The target is a NUDIX hydrolase.

Target sequence: MAKLSAGLLVYRNTPRGPEFLLAHPGGPLFVRRDEGWWSVPKGEPEPGEALLQAALREFSEETGLTPSGPYLELQPITQKGGKQVHCWACEGAFDGGQVKANTFRMEWPPRSGKFGEFAEVDRIEWFDAGTARVKINAAQADLITELERLLQARSRATHQNNLL

Starting minibinder: QDFFDDDDDEEEFKDLFEDMLEDVLKFIKEKLKDGSLTDDEAKEIIIAFIKFYVKIYKAYESGLDPKEIVKYLNEEFDR

In silico complex, binder last:
């Protein structure tokens, strides 16, 4: 299936290096999942919607937060099943922790008659590059690596200019 | 066996199964203890869980993310 998705990878600079904001899936199936289950917030574009606009909209819907530019386009990645994810990065300053913006309803356990309303994203957190690569969906790990490289290249260019 | 031949997928699949099973068994145990669930109803929940788990595996293997998996499961169990 050749589905298209757009996502937003938010970063911040710290004295120990960049950190990356990842989202954890909510609901009874995933509440205890951790390594490999975090992701960038992402989703499919609406008809006629530009991919960057879809990335921004999905981020806000899933986290309740409002990102701001400038936005840096990353190389698309391909997830299992052929889904192509186009991702942008931006700098941000948001608090980590529990969130509940968009929700879904689900019967759990199956056929139990017990229904709940769960956040699509139940938590956001900042991770350094090494930890982020472990937490994030494996198909998305290259987004972390690419962004870290681009941020390091920006830092090296600054040092070269200062040596003049 | 054949659907467990990727080591990373096998580990994630096993961990997800254990978490889901723990929830299901905890619910059943508590409801049998207080009498609000019969043995037959517990059996139905276990059978539904097994079917549910097979569908999750297939969805995961086809590349669905958590949000898509939930949507898929809700559509399959909506009656």
């Amino acid at each position: 299936m050749a589905k298209l998705s757009a996502g937003l990878l938010v970063y911040r600079n710290t004295p120990r290096g960049p950190e990356f904001l990842l989202a954890h899936p909510g609901g009874p199936l995933f509440v205890r999942r951790d390594e490999g289950w975090w992701s960038v917030p992402k989703g499919e574009p609406e008809p006629g919607e530009a991919l960057l606009q879809a990335a921004l909209r999905e981020f806000s819907e899933e986290t309740g937060l409002t990102p701001s530019g400038p936005y840096l386009e990353l190389q698309p990645i391909t997830q299992k099943g052929g889904k192509q994810v186009h991702c942008w990065a931006c700098e941000g300053a948001f608090d980590g922790g529990q969130v509940k913006a968009n929700t879904f309803r689900m019967e759990w356990p199956p056929r139990s008659g017990k229904f709940g309303e769960f956040a699509e994203v139940d938590r956001i957190e900042w991770f350094d590059a090494g930890t982020a690569r472990v937490k994030i969906n494996a198909a998305q790990a290259d987004l972390i690596t690419e962004l870290e490289r681009l941020l390091q290249a920006r830092s090296r260019a600054t040092h070269q200019n200062n040596l003049l | 066996q054949d659907f467990f031949d990727d080591d990373d997928d096998e580990e994630e699949f096993k961990d997800l199964f254990e978490d889901m099973l723990e929830d299901v068994l905890k619910f059943i145990k508590e409801k049998l203890k207080d009498g609000s669930l019969t043995d037959d109803e517990a059996k139905e929940i276990i059978i539904a869980f097994i079917k549910f788990y097979v569908k999750i595996y297939k969805a995961y293997e086809s590349g669905l993310d958590p949000k898509e998996i939930v949507k898929y499961l809700n559509e399959e169990f909506d009656r």

All structures and binding effects described here are predicted; none has been measured.

## Variant 1

Q: What does D19W+V24W do to the starting binder, the first baseline?

A: The modelled interaction gets weaker. In helix 1, binder D19 has a salt bridge to target R33 and a backbone hydrogen bond with R32; tryptophan loses both, despite packing on P28, V31 and R32. Binder position 24 shifts from target W108 and P109 to P109 and P110. The added bulk seems a poor trade for those contacts.

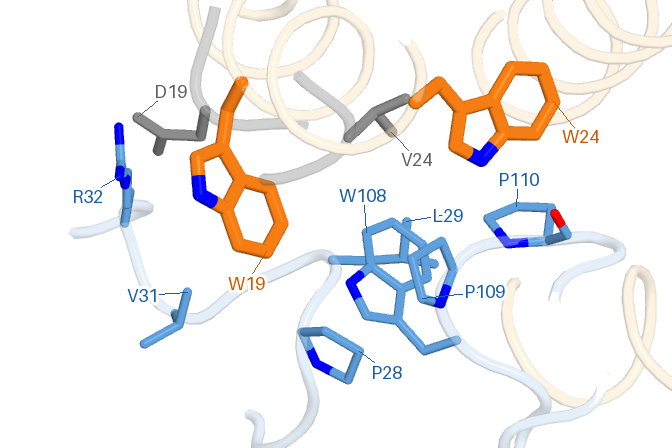
D19W+V24W near target R32, W108 and P109, with old side chains gray, new ones orange and target residues blue. These views use one predicted model apiece and draw its polar contacts as dashes; the text counts only contacts that most of the models share.

## Variant 2

Q: How does G63E+P66I fare?

A: It scores far below the baseline. Binder E63, in a loop, gains packing and a backbone hydrogen bond with target Q79. Binder I66, in helix 3, keeps target P25 and F30 but loses W37. These modest changes hardly explain so large a drop, though larger side chains may crowd this turn.

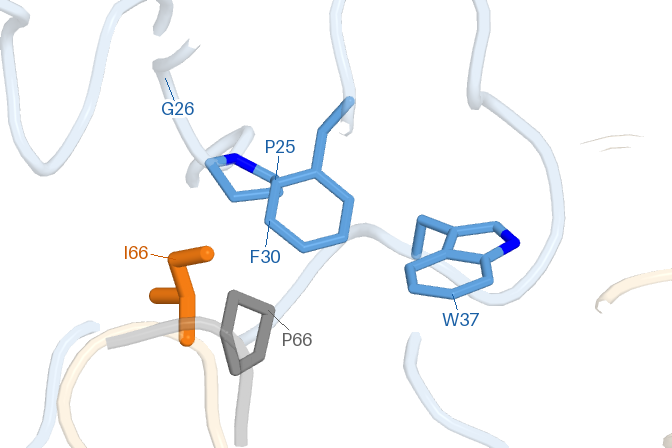
P66I beside target P25, F30 and W37.

## Variant 3

Q: What follows from D23E+V24N?

A: A weaker modelled interaction. Glutamate keeps the charge at binder position 23 yet loses the salt bridge to target R32 and the hydrogen bond to W108, suggesting that length matters. Polar N24 gives up the binder valine's nonpolar contacts with target W108 and P109.

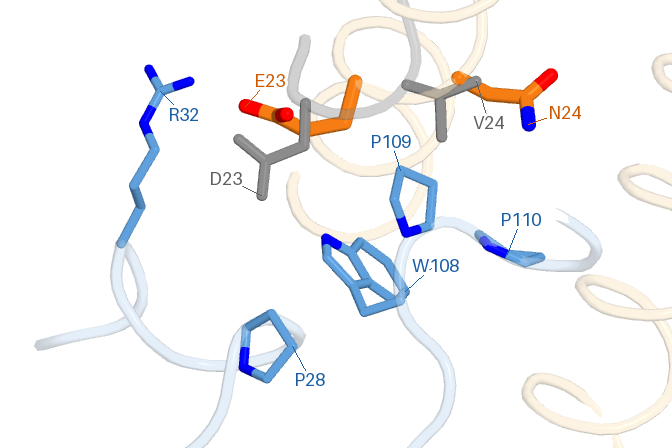
D23E+V24N with target R32, W108, P109 and P110.

## Variant 4

Q: Where does D23S+F27S land?

A: Far below the baseline, and the binder can no longer be placed reliably. In the baseline, binder D23 engages target R32 and W108, while binder F27 lies against target P109, S112 and K114. Serines offer neither the charge nor the broad ring, a plausible cause, but their contacts are unknown.

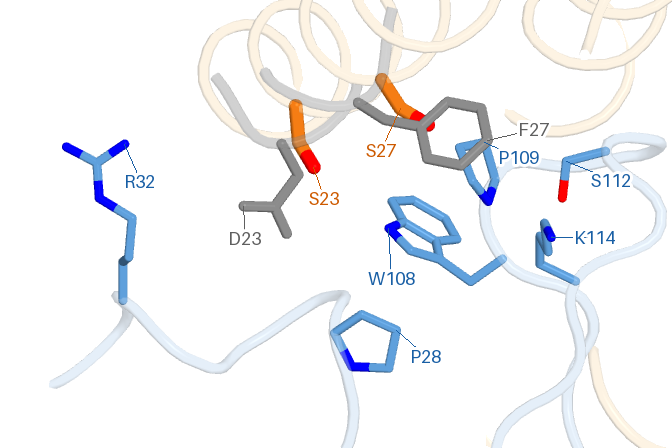
D23S+F27S with target R32, W108, P109 and K114.

## Variant 5

Q: What happens with K67I+V70M in helix 3?

A: The modelled interaction gets stronger, and both edits enter the baseline. Binder position 67 trades salt bridges with target E58 and E62 for packing against A23, H24, P25, S39 and V121. Binder M70 keeps target F104 and also reaches G26, F30 and E120. Better nonpolar packing is a likely reason, though the edits share the credit.

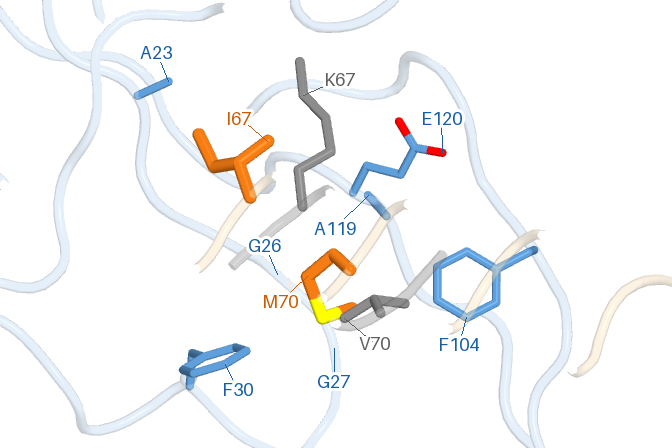
K67I+V70M near target A23, F30, F104 and E120, with the old binder laid onto the new pose.

## Variant 6

Q: How does E12L+P66G compare?

A: It scores above the baseline and replaces it. Binder L12 rests on target W37 as glutamate did, and leucine probably suits the aromatic ring better. Binder G66 only grazes target P25, F30 and W37, where proline packed. That lost packing explains no gain, although glycine might let the neighbouring binder residues settle differently.

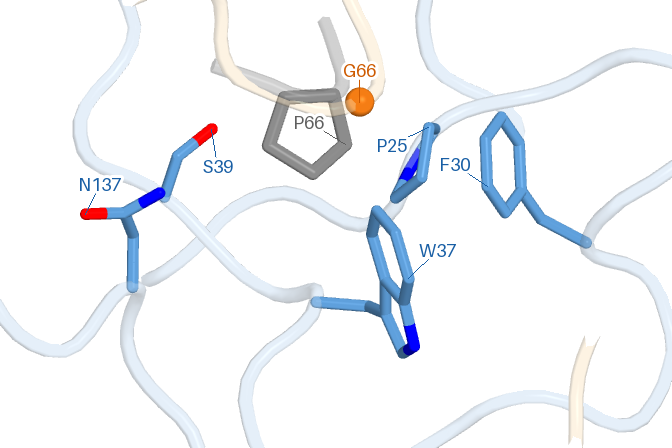
P66G beside target P25, F30 and W37.

## Variant 7

Q: What is the effect of K31E+E61A?

A: The modelled interaction strengthens, so both edits are carried forward. Binder position 31 has no consistent target contact before or after, and A61 in helix 2 gives up a salt bridge to target K80. Elsewhere, some contacts appear, such as binder A48 on target P110, and others vanish. The contacts leave this result unexplained.

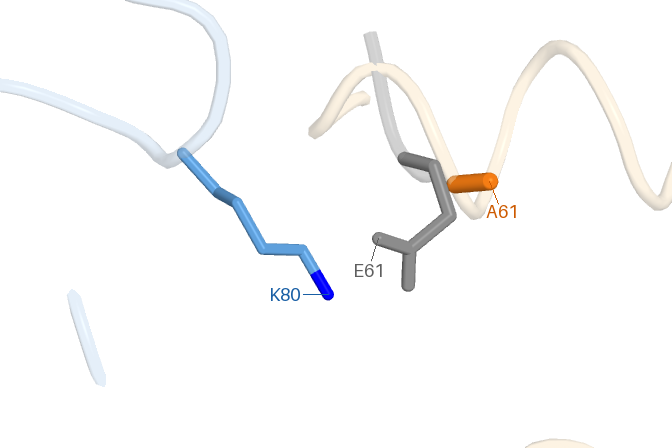
E61A with target K80.

## Variant 8

Q: What does E44D+I67W bring?

A: A much weaker modelled interaction. Binder position 44 merely brushes target R111 with either acid. Binder W67 leaves isoleucine's patch of target A23, P25 and V121, instead lying against E62 and E120 and hydrogen bonding to E62. The indole may be too large for that nonpolar patch.

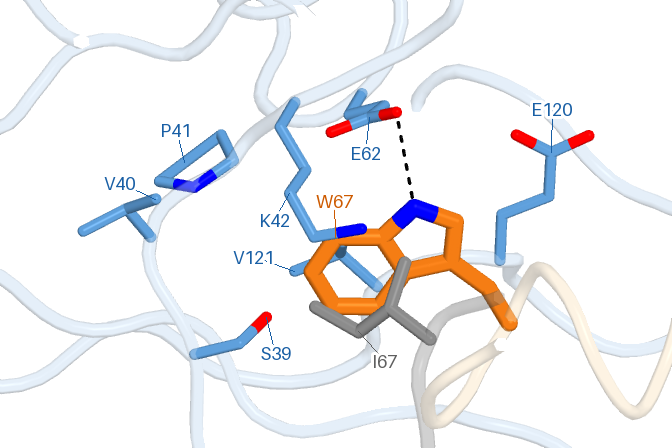
I67W among target E62, E120 and V121.

## Variant 9

Q: How does the binder respond to D19E+E68Q?

A: The variant scores below the baseline. Binder E19 retains salt bridges to target R32 and R33 but loses the backbone hydrogen bond with R32. Binder Q68 still hydrogen bonds to target Q79, but a neutral amide cannot keep the salt bridges to K42 and K83. Either loss could matter.

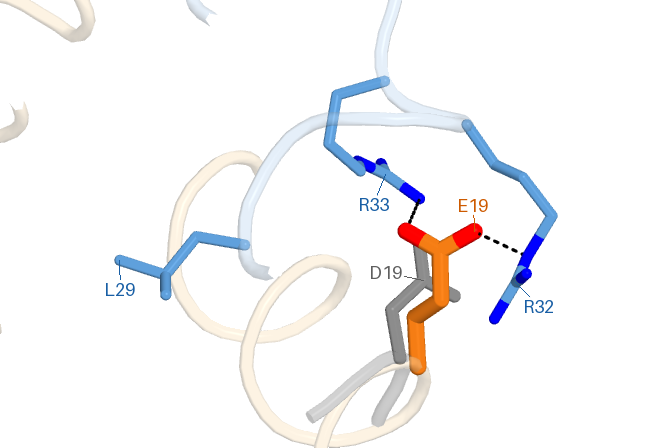
D19E beside target L29, R32 and R33.

## Variant 10

Q: What comes of D15S+I67K?

A: The modelled interaction gets far weaker. Binder S15, in helix 1, makes a hydrogen bond to target R33 in place of a salt bridge. Binder K67 bonds to target E62 and the K42 backbone, abandoning A23, P25 and V121. As in variant 5, nonpolar packing at this position appears worth more than a charge pair.

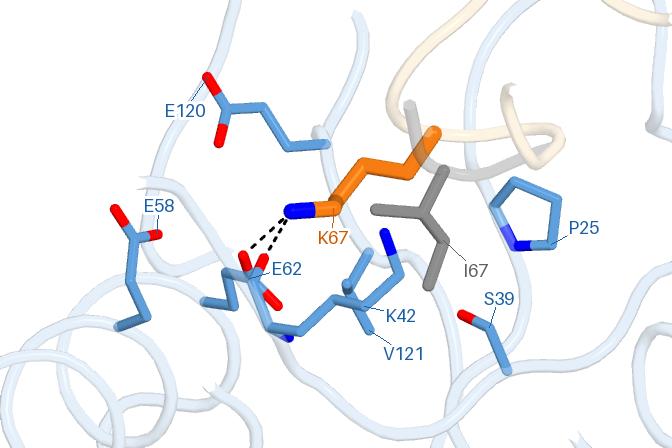
I67K with target P25, K42, E62 and V121.

## Variant 11

Q: Where does F49I+E68K score?

A: Below the baseline. Binder I49, in helix 2, keeps target W108 and adds P110. Reversing the charge at binder position 68 swaps its partners from target K42 and K83 to E58 and E62. Binder K71 already pairs with those acids in the baseline, so a second lysine may add little while leaving the basic site less well matched.

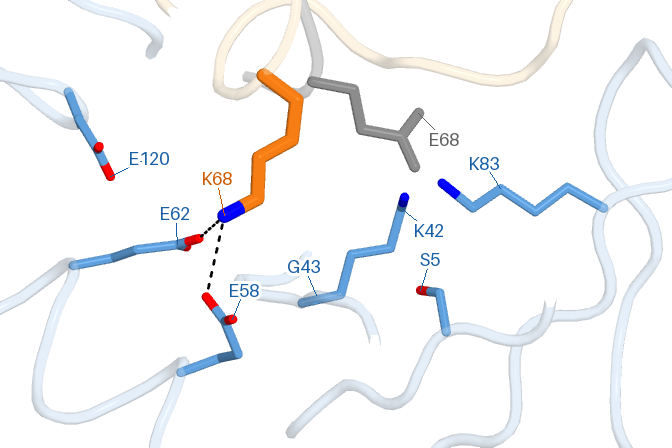
E68K among target K42, E58, E62 and K83.

## Variant 12

Q: What does L16A+L73R do?

A: It greatly weakens the modelled interaction. Binder L16 spans target L29, F30, R33 and W37, whereas alanine reaches only R33. In helix 3, binder R73 keeps target F104 and M106 and hydrogen bonds to the R105 backbone, but loses L29. Both edits withdraw packing from the same hydrophobic surface, probably the cause of the drop.

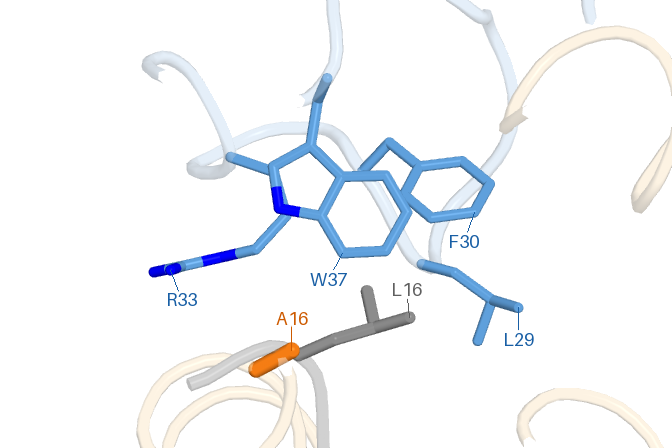
L16A facing target L29, F30, R33 and W37.

## Variant 13

Q: How does I67R+F77W turn out?

A: This pair scores below the baseline. Binder R67 forms salt bridges with target E62 and E120 but, like lysine and tryptophan, vacates the nonpolar patch. Further along helix 3, binder W77 exchanges target M106 for E107 and P110. The new contacts apparently do not repay the lost packing.

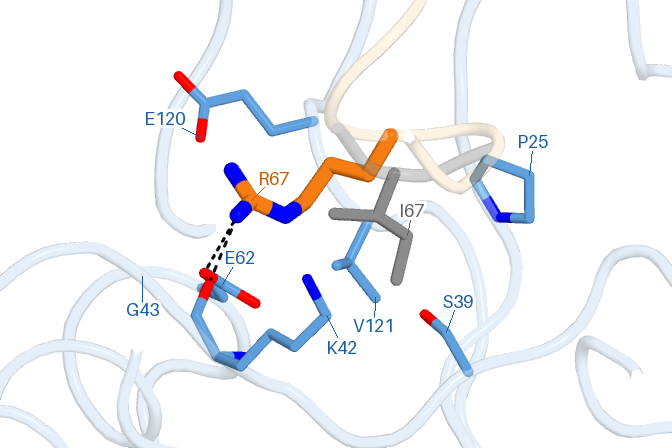
I67R near target P25, E62, E120 and V121.

## Variant 14

Q: What about E31T+E68K?

A: The modelled interaction is weaker than the baseline's. Binder position 31 still lacks a lasting target contact, while binder K68 again turns from target K42 and K83 to E58 and E62. Together with variant 11, this points to the charge reversal as the likely cost, although E68K is never tested alone.

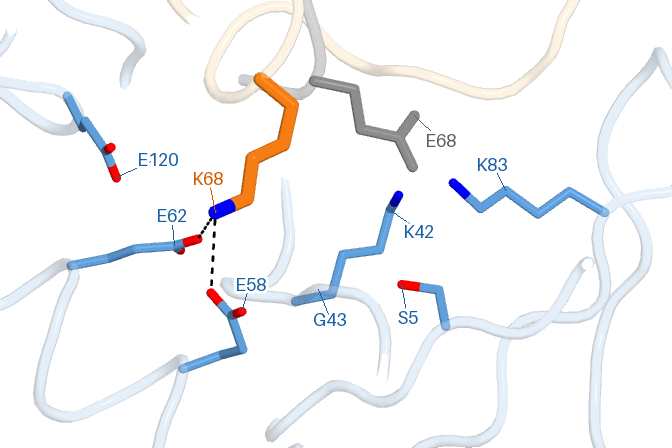
E68K with target K42, E58, E62 and K83.

## Variant 15

Q: What results from L64F+K71R?

A: The variant comes in below the baseline. Binder loop position 64 only skims the target with either side chain. Binder R71 keeps salt bridges to target E58 and E62 and adds one to E120, but loses lysine's packing on E62 and E120 and its hydrogen bond to the K42 backbone. Shape may matter here as well as charge.

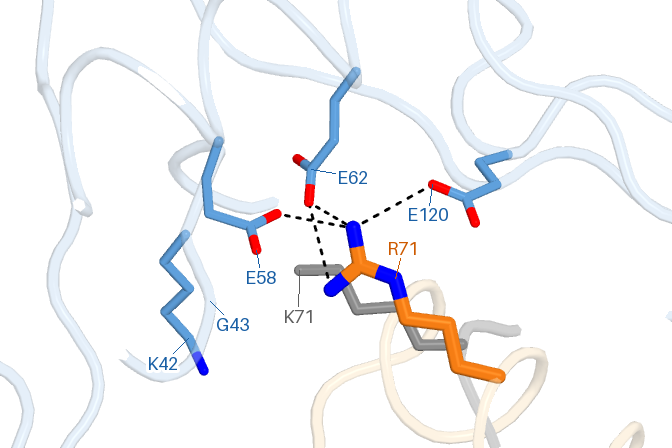
K71R among target K42, E58, E62 and E120.

## Variant 16

Q: How does F52Y+D65W perform?

A: It scores far below the baseline. Binder Y52, in helix 2, keeps target W108 and P110 but trades L29 for M106. In the binder loop, W65 lies against target W37 and N137, losing aspartate's salt bridge to K42 and hydrogen bond to Q140. A bulky ring probably suits this polar site poorly, though the tyrosine may contribute too.

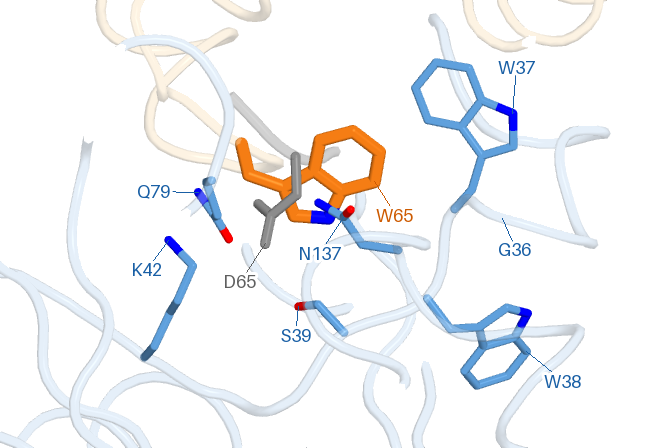
D65W beside target W37, K42 and N137.

## The final design

The best design is variant 7, which carries E12L+K31E+E61A+P66G+K67I+V70M. It scores far above the starting binder, and its interface is predicted with confidence.

Final sequence: QDFFDDDDDEELFKDLFEDMLEDVLKFIKEELKDGSLTDDEAKEIIIAFIKFYVKIYKAYASGLDGIEIMKYLNEEFDR

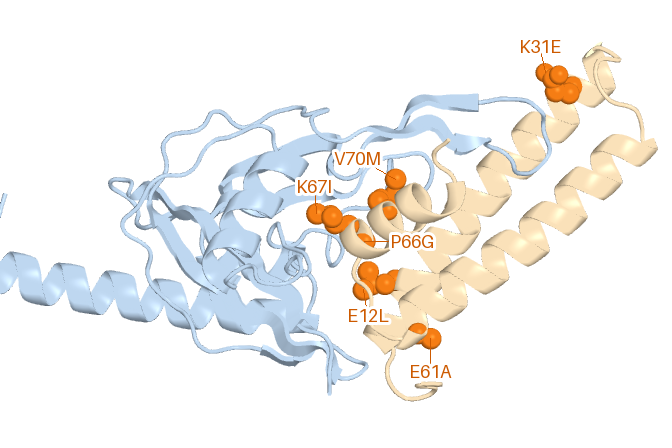
The whole final complex, with the target pale blue, the binder pale orange and side chains that differ from the start as orange spheres.

## What this target wants

Because the edits come in pairs, preferences at single positions are inferences. The predictions favor a broad hydrophobic interface supported by matched charges. The best-supported choice is an aliphatic side chain at binder position 67, where isoleucine meets target A23, P25 and V121. Binder L12, L16, M70 and L73 together cover target L29, F30, W37 and F104, while binder V24, F27, F49 and F52 supply nonpolar surface for the target loop around W108 and P109. Glycine is accommodated at binder position 66.

Among polar contacts, the predictions favor aspartates at binder positions 15, 19 and 23, facing target R32 and R33, and acids at binder positions 65 and 68, facing target K42 and K83. Lysine at binder position 71 suits target E58 and E62.

They disfavor basic or bulky aromatic residues at binder position 67, removing the acid at 65 or 68, shrinking the hydrophobic side chains at 16 or 27, and placing tryptophans at 19 and 24. Even charge-preserving edits at 19, 23 and 71 accompany weaker modelled interactions, so a match in charge should not be taken for a match in fit.